The target is a TetR-family transcriptional regulator from Labilithrix luteola, possibly a single domain of the full protein. The site is a largely helical surface with hydrophobic patches among polar and charged residues, and the binder is a 76-residue minibinder.

Target sequence: MVFAFDPALSRAKHGERKQPLQARSQATVDAILEATLQVLDNVGLQKLTTTRVAERAGVSVGTLYQYFQDKASLVAALRELDRQRMLATLSAVTSAHRGRPVEEGIRAIITTTLAIKHSMRSYRLAFSEADRDALGPLVDVLLPLLPVKQAPMRAAMLLAALDGPVVYAAKHRPSLLNSTEFVDELCSIAMGYIERCKKQDRATKSASETSR

Starting binder sequence: MEELSRKELERFLEAIKEKEKSPDVSPEERDFLGAMHRAVRELLKSEAYEAARAFIRFIFSFSRPHRKILEEVLKA

A model of the two together, with the target as the first chain:
């Protein structure tokens, strides 16, 4: 629901607040989230408490509550940070493959995504329904890789088509996430669609050039 | 986490491969190392060094059950 901190809101509320104060507030938020990760690593989700996090972060419980209302807010903030880092990683992958054969980029995206999801299986936050709503932002990540017309729609169709097999594997057959064969099958599905799109785009271009 | 050089990334990949073969790792750890191996190898093959660094940074941040084995791999 609510994210942990909004520096713009804090500045607007006081008007006269200095940049060092806003930077200190962000540093406090970062320290709390890092402490949350460490407590989660040490005692697990069930034993995670705001008191333990405040103690680990070196802040009062009252200070922690200025930024996070409860344990659920801490967990949601970690999930959002995780989502942001995953998208940044995948964006770096698509950027590195710009202008290269699309199959290489597709395989790199699939392989990296599966490794992330495999790793996050142990990090139980990754299995919540909120994580599944992140497919929309992946359209923007995939766009630089797709040298096809109607790229936003085609990226969305591709992501939707690949989601089912990955969700199935994560829930019921986790060993598939590490399988070379599974990666090959996902790549085949993706490339079959992409190559068909490219063929259609070429046919449209040929028709246009011929009518001149 | 400090930026890994191209040489350090390749060393990290080789260390993952060696640890994956070790009889000392559990089946679950071996599956994790295999997934890491596959992703890093693909990214280095494509010369996607920034993506490989971002990926490794991500995994070190959130792989609670594997933190110890990842630290062992990084030190190799």
């Amino acid at each position: 629901m609510v994210f942990a901190f909004d520096p713009a809101l804090s500045r607007a509320k006081h008007g006269e607040r200095k940049q060092p104060l806003q930077a200190r507030s962000q540093a406090t938020v970062d320290a709390i989230l890092e402490a949350t990760l460490q407590v989660l690593d040490n005692v697990g989700l069930q034993k995670l408490t705001t008191t333990r996090v405040a103690e680990r972060a070196g802040v009062s419980v009252g200070t922690l509550y200025q930024y996070f209302q409860d344990k659920a807010s801490l967990v949601a903030a970690l999930r959002e940070l995780d989502r942001q880092r995953m998208l940044a990683t995948l964006s770096a992958v698509t950027s590195a493959h710009r202008g290269r054969p699309v199959e290489e980029g597709i395989r790199a995206i699939i392989t990296t995504t599966l490794a992330i999801k495999h790793s996050m299986r142990s990090y139980r936050l990754a299995f919540s329904e909120a994580d599944r709503d992140a497919l929309g932002p992946l359209v923007d990540v995939l766009l630089p890789l797709l040298p096809v017309k109607q790229a936003p729609m085609r990226a969305a169709m591709l992501l939707a088509a690949l989601d089912g097999p990955v969700v199935y594997a994560a829930k019921h057959r986790p060993s598939l996430l590490n399988s070379t064969e599974f990666v090959d099958e996902l790549c085949s599905i993706a490339m079959g669609y992409i190559e068909r799109c490219k063929k259609q785009d070429r046919a449209t271009k040929s028709a246009s050039e011929t009518s001149r | 986490m400090e930026e890994l050089s191209r040489k350090e990334l390749e060393r990290f990949l080789e260390a993952i491969k060696e640890k994956e073969k070790s009889p000392d790792v559990s089946p679950e750890e071996r599956d994790f190392l295999g997934a890491m191996h596959r992703a890093v190898r693909e990214l280095l093959k494509s010369e996607a060094y920034e993506a490989a660094r971002a990926f490794i940074r991500f995994i070190f941040s959130f792989s609670r059950p594997h933190r110890k084995i990842l630290e062992e791999v990084l030190k190799a």

At the start, the binder's helix 2 runs past target N178, R107 and V93, helix 3 lies over T89, I116 and R85, and helix 4 reaches D41. All structures and binding effects here are computed, not measured. Each variant is built on, and compared with, the parent sequence, meaning the best design up to that point.

## Position 50

With E50K in place, the binder is predicted to roughly match the parent sequence. E50, in helix 3, only grazes target A92, and lysine makes no lasting contact. The position seems too peripheral for a charge reversal to matter, and E50 stays.

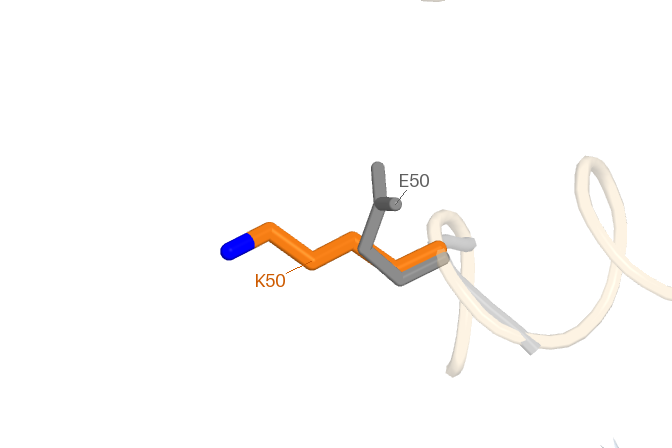
E50K has no target residue near enough to draw; close-ups show old side chains in gray, new ones in orange and target residues in blue. The close-ups each come from a single predicted structure, whose polar contacts are dashed; the text goes by what most predictions agree on, which may be fewer bonds.

## Position 43

Next is L43I, which diminishes predicted binding. L43, in helix 2, rests against target V93, while the variant cannot be placed reliably on the target. Isoleucine is just as hydrophobic but branches closer to the backbone, so this spot may depend on leucine's shape. L43 stays.

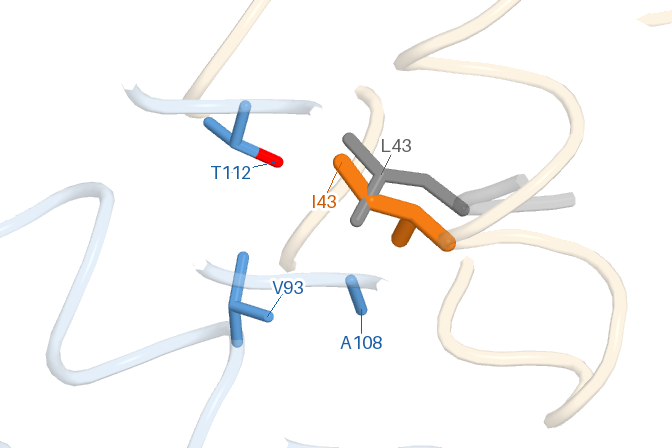
L43I with target V93, A108 and T112.

## Positions 39, 48, 50 and 64

In models of the complex, A39E+A48I+E50D+R64E binds far less favorably than the parent sequence, and none of it is kept. No dependable pose emerges. A39E puts a charge where alanine just clears target T111, T112 and A115, and R64E puts an acid where arginine meets the acidic target D41. Either could hurt, but the four replacements cannot be separated.

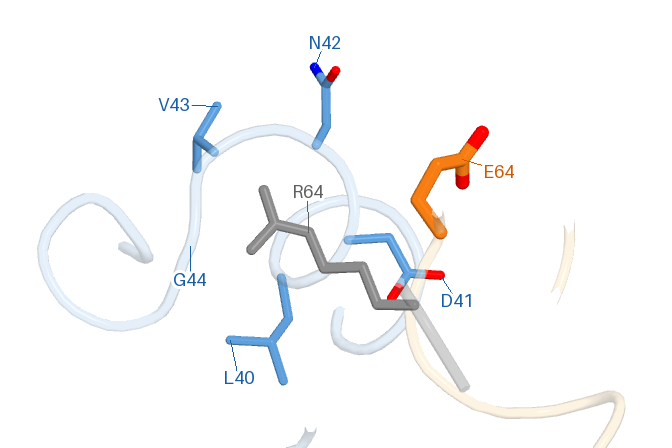
R64E near target L40, D41 and N42, with the variant overlaid on the earlier design's pose.

## Positions 38, 48, 61 and 64

As for R38K+A48M+S61R+R64V, the binder is expected to hold the target much more loosely. In the parent, R38 hydrogen-bonds to target N178 and R64 to the backbone of D41, while A48 and S61 hardly reach the target. The variant has no trustworthy pose, leaving the cause unresolved, and the set is dropped.

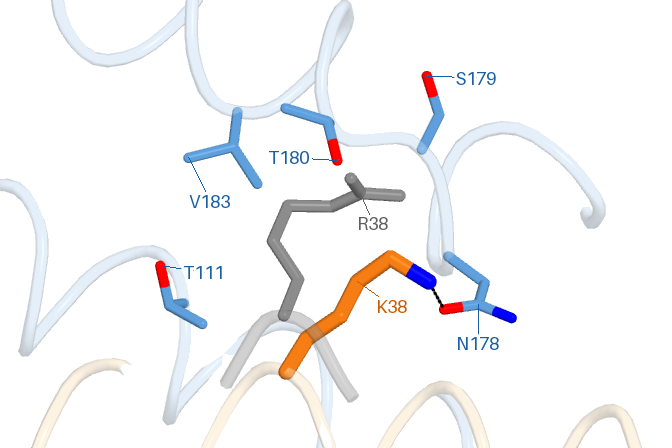
R38K with target T111, N178 and T180.

## Position 64

For R64Y, predicted binding is about steady. At the start of helix 4, tyrosine gives up arginine's hydrogen bond to the target D41 backbone and lies against L37, Q38 and D41. Elsewhere, binder D31 adds a hydrogen bond to target N178. The gains may simply offset the loss, and the parent is unchanged.

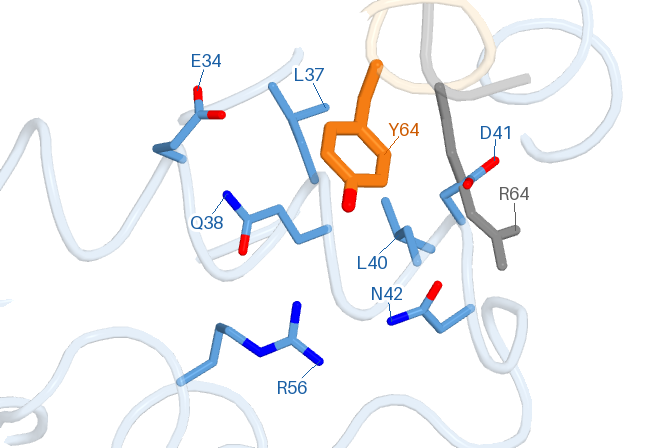
R64Y with target L37, Q38 and D41.

## Positions 31, 42, 48 and 59

With D31H+E42G+A48E+I59Q in place, the binder is predicted to fall far short of the parent sequence, and no reliable pose is found. Glycine removes the side chain that lies on target R107 and A108 and may loosen helix 2, while glutamine brings a polar group near target I116. These are only possibilities, and all four replacements are discarded.

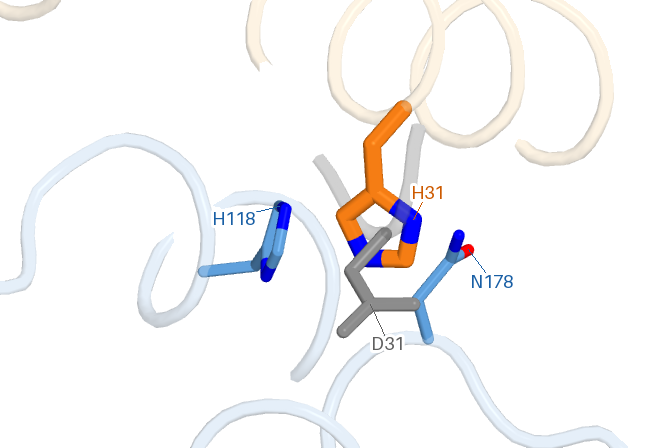
D31H with target H118 and N178.

## Position 58

Here F58Y is examined, and it greatly enhances predicted binding. F58, in helix 3, lies against target R85, I116 and M120. Tyrosine keeps the ring against R85 and I116, adds packing with D82 and M86, and hydrogen-bonds to both the side chain and the backbone of D82. Nearby, binder I59 settles onto target I116 and S119, and binder F62 reaches L81.

The only chemical difference is a hydroxyl, which probably supplies a partner for D82 while the ring still covers the hydrophobic surface beside it. This variant becomes the parent sequence.

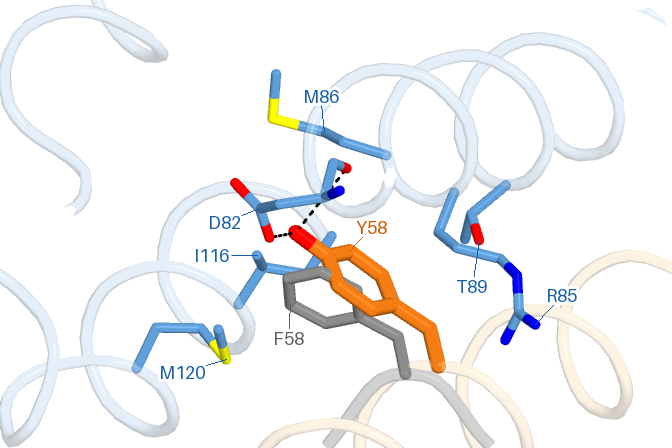
F58Y with target D82, R85, M86 and I116.

## Position 64 revisited

The modelled R64I variant binds more favorably than the parent sequence. In this parent, arginine packs against target Q38 and D41 without its earlier hydrogen bond. Isoleucine keeps D41 and contacts L37 instead of Q38. Tyrosine also reached L37, without benefit in the earlier background, so a compact aliphatic side chain may fit this patch better. R64I is carried forward.

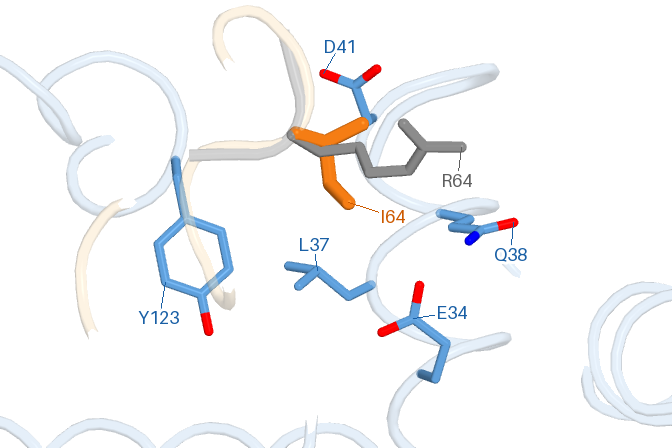
R64I with target L37, Q38 and D41.

## Position 54

Turning to A54F, the binder is expected to hold the target about as tightly as the parent sequence does. A54, in helix 3, contacts target T89 and makes a backbone hydrogen bond to it. Phenylalanine spreads over A88, T89 and A92 but lacks that bond. There is room for a ring, with no clear gain, so alanine stays in this comparison.

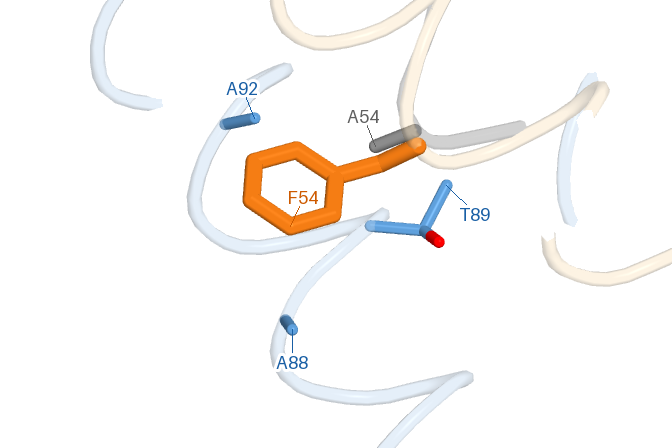
A54F with target A88, T89 and A92.

## Positions 3, 54, 57 and 62

For E3N+A54F+R57S+F62M, predicted binding is higher. Position 3 makes no lasting target contact before or after, and serine at 57 only brushes target R85. F54 covers target V2, T89 and A92. At the end of helix 3, M62 keeps phenylalanine's packing with target L37, L81, D82, R85 and M120, loses F3, gains F127, and meets Y123 through a backbone hydrogen bond.

Binder I64 also gains contacts with target Q38 and Y123, while Y58 loses those with M120 and R124. A flexible methionine may let this region settle better, but no single replacement can take the credit. All four enter the parent sequence.

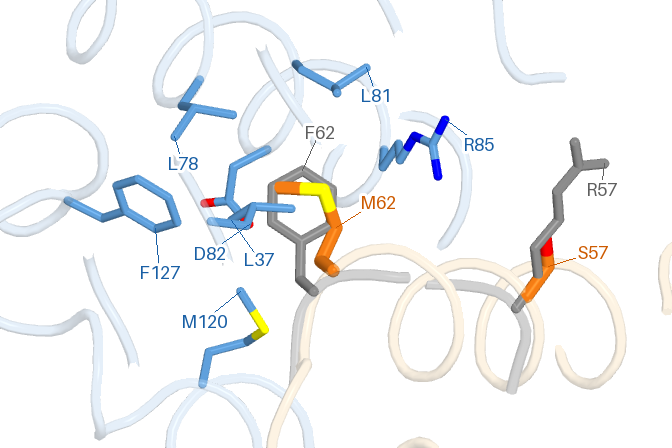
F62M and R57S with target L37, L81, D82, R85, M120 and F127.

## Position 58 revisited

With Y58V in place, the binder is predicted to underperform the parent sequence. Valine touches only target R85, giving up the hydrogen bond to D82 and the packing with D82, M86 and I116. Helix 2 also loses bonds to target N178 and contact with S119, despite some new packing elsewhere. Together with F58Y, this suggests that the position needs both the ring's reach and its hydroxyl. Y58 stays.

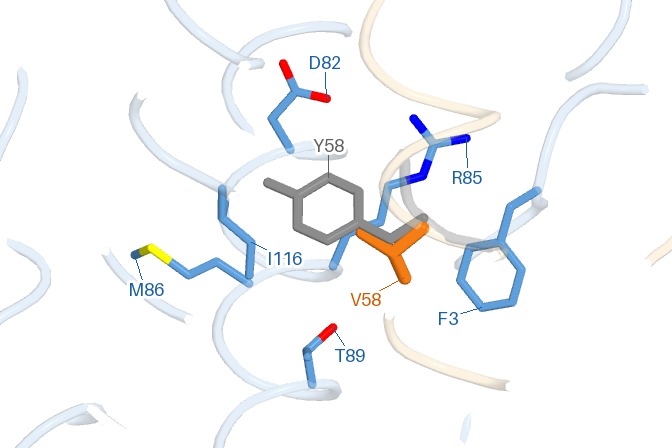
Y58V with target D82, R85, M86 and I116.

## Position 62

Next is M62L, which leaves predicted binding essentially unaffected. Leucine keeps target L81, D82 and M120 and adds F3, but loses L37, R85, F127 and the backbone bond to Y123. Binder I59 picks up target M120. The pocket seems to accept either aliphatic side chain, so methionine's particular contacts look dispensable. M62 remains.

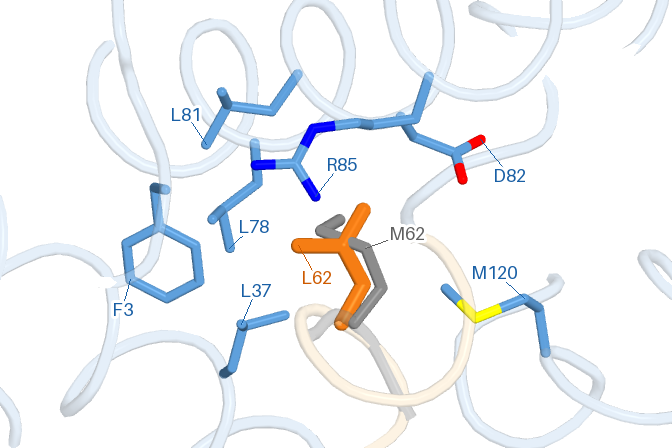
M62L with target F3, L37, L81, D82 and M120.

## Positions 38, 54, 64 and 65

In models of the complex, R38N+F54W+I64H+P65A binds less favorably than the parent sequence. N38 keeps the bond to the target N178 backbone but not its side chain. W54 covers target F3, A88, T89 and A92, and A65 trades packing on D41 for a backbone hydrogen bond. H64 holds only Q38, losing L37, D41 and Y123, and binder M62 slips off F127.

The loss around position 64 is a plausible cause, given the earlier result with isoleucine, but it is not isolated. The set is dropped.

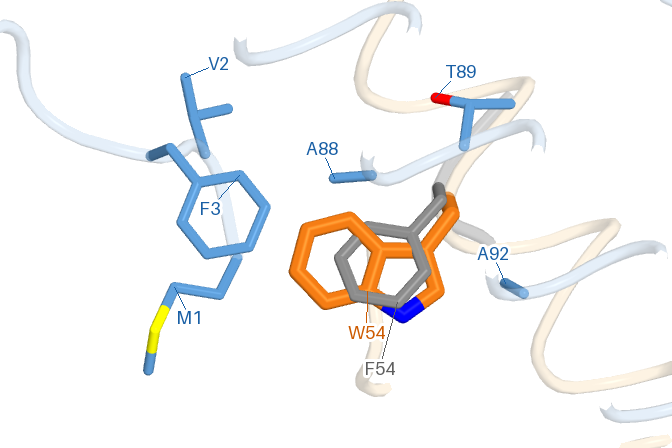
F54W with target F3, A88, T89 and A92.

## Position 42

As for E42L, the binder is expected to hold the target much as the parent sequence does. Glutamate and leucine, in helix 2, both lie against target R107, A108 and T111. Despite the nearby arginine, the contact seems to rely on the side chain's carbon atoms more than its charge. E42 stays.

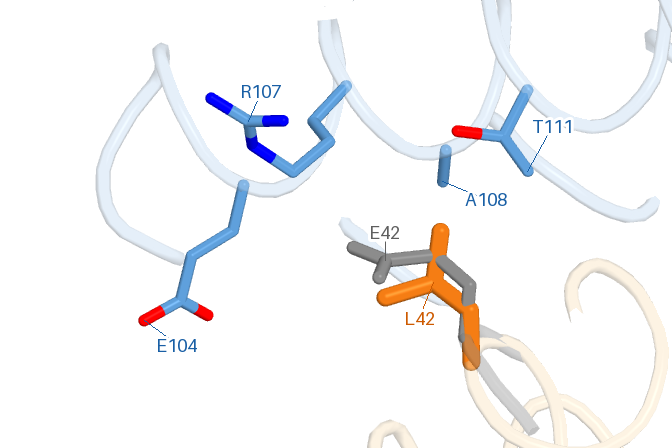
E42L with target R107, A108 and T111.

## Position 38

For R38T, predicted binding is about steady. Arginine, in helix 2, hydrogen-bonds to the side chain and backbone of target N178, whereas threonine merely grazes T111. Those bonds apparently add little net benefit, perhaps because water can satisfy the same groups. R38 is retained.

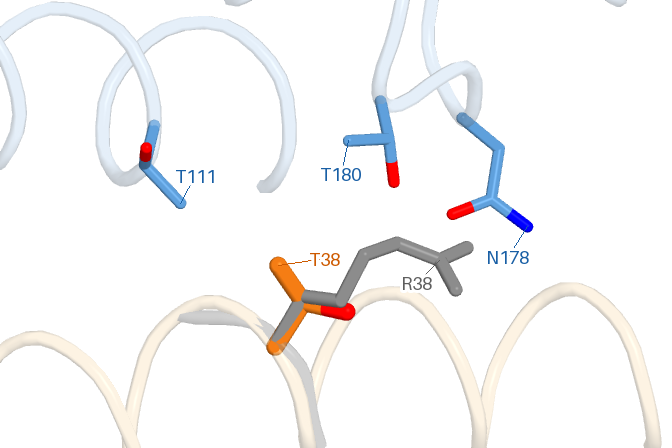
R38T with target T111, N178 and T180.

## Position 61

With S61Y in place, the binder is predicted to roughly match the parent sequence. Serine, in helix 3, hydrogen-bonds to target R85, and tyrosine packs against it instead. Arginine can partner either a hydroxyl or a ring, so the exchange may be an even one. S61 stays.

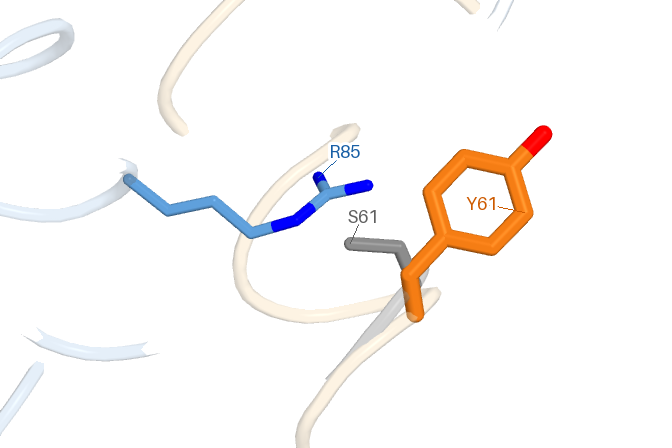
S61Y with target R85.

## Position 43 revisited

Here L43K is examined, and it sharply diminishes predicted binding. Lysine loses leucine's contact with target V93 and finds no stable partner. The binder shifts on the target, with E42 leaving target A108 and S46 leaving H97. A charge is probably unwelcome on this hydrophobic patch, and since isoleucine also fared worse, shape seems to matter too. L43 stays.

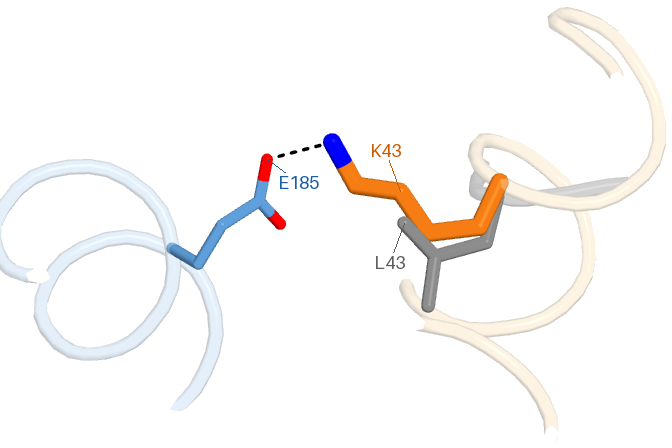
L43K near target E185, with the previous binder overlaid on the new pose.

## The resulting design

The best design overall carries E3N+A54F+R57S+F58Y+F62M+R64I. It is predicted to bind far better than the starting binder, and its modelled interface is confident.

Final binder sequence: MENLSRKELERFLEAIKEKEKSPDVSPEERDFLGAMHRAVRELLKSEAYEAARFFISYIFSMSIPHRKILEEVLKA

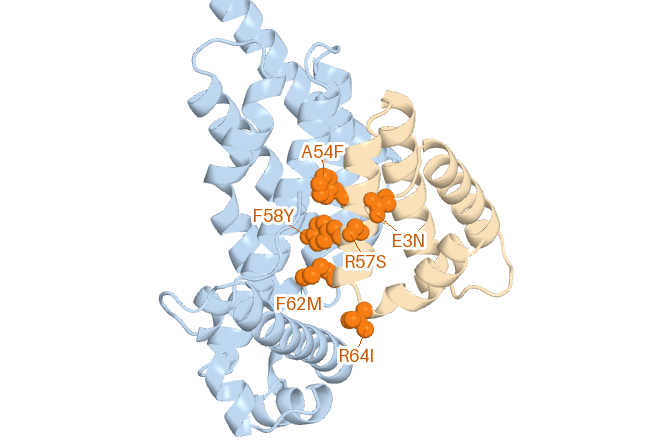
The whole final complex, with the target in pale blue, the binder in pale orange and side chains that differ from the start as orange spheres.

## What this target wants

The predictions most clearly favor tyrosine at binder position 58, with its ring against target R85, M86 and I116 and its hydroxyl available to D82. They also favor leucine at 43 against target V93, and isoleucine over arginine at 64 beside target L37. Methionine and leucine serve about equally at 62, in the pocket around target L81 and M120. Binder F55 and I59 add hydrophobic packing around target I116, though neither is tested alone.

Binder positions 38, 42, 50, 54 and 61 each tolerate a quite different side chain, so a hydrogen bond or extra contact there need not improve predicted binding. The changes to avoid are shortening 58 to valine or removing its hydroxyl, and putting either a lysine or a β-branched isoleucine at 43.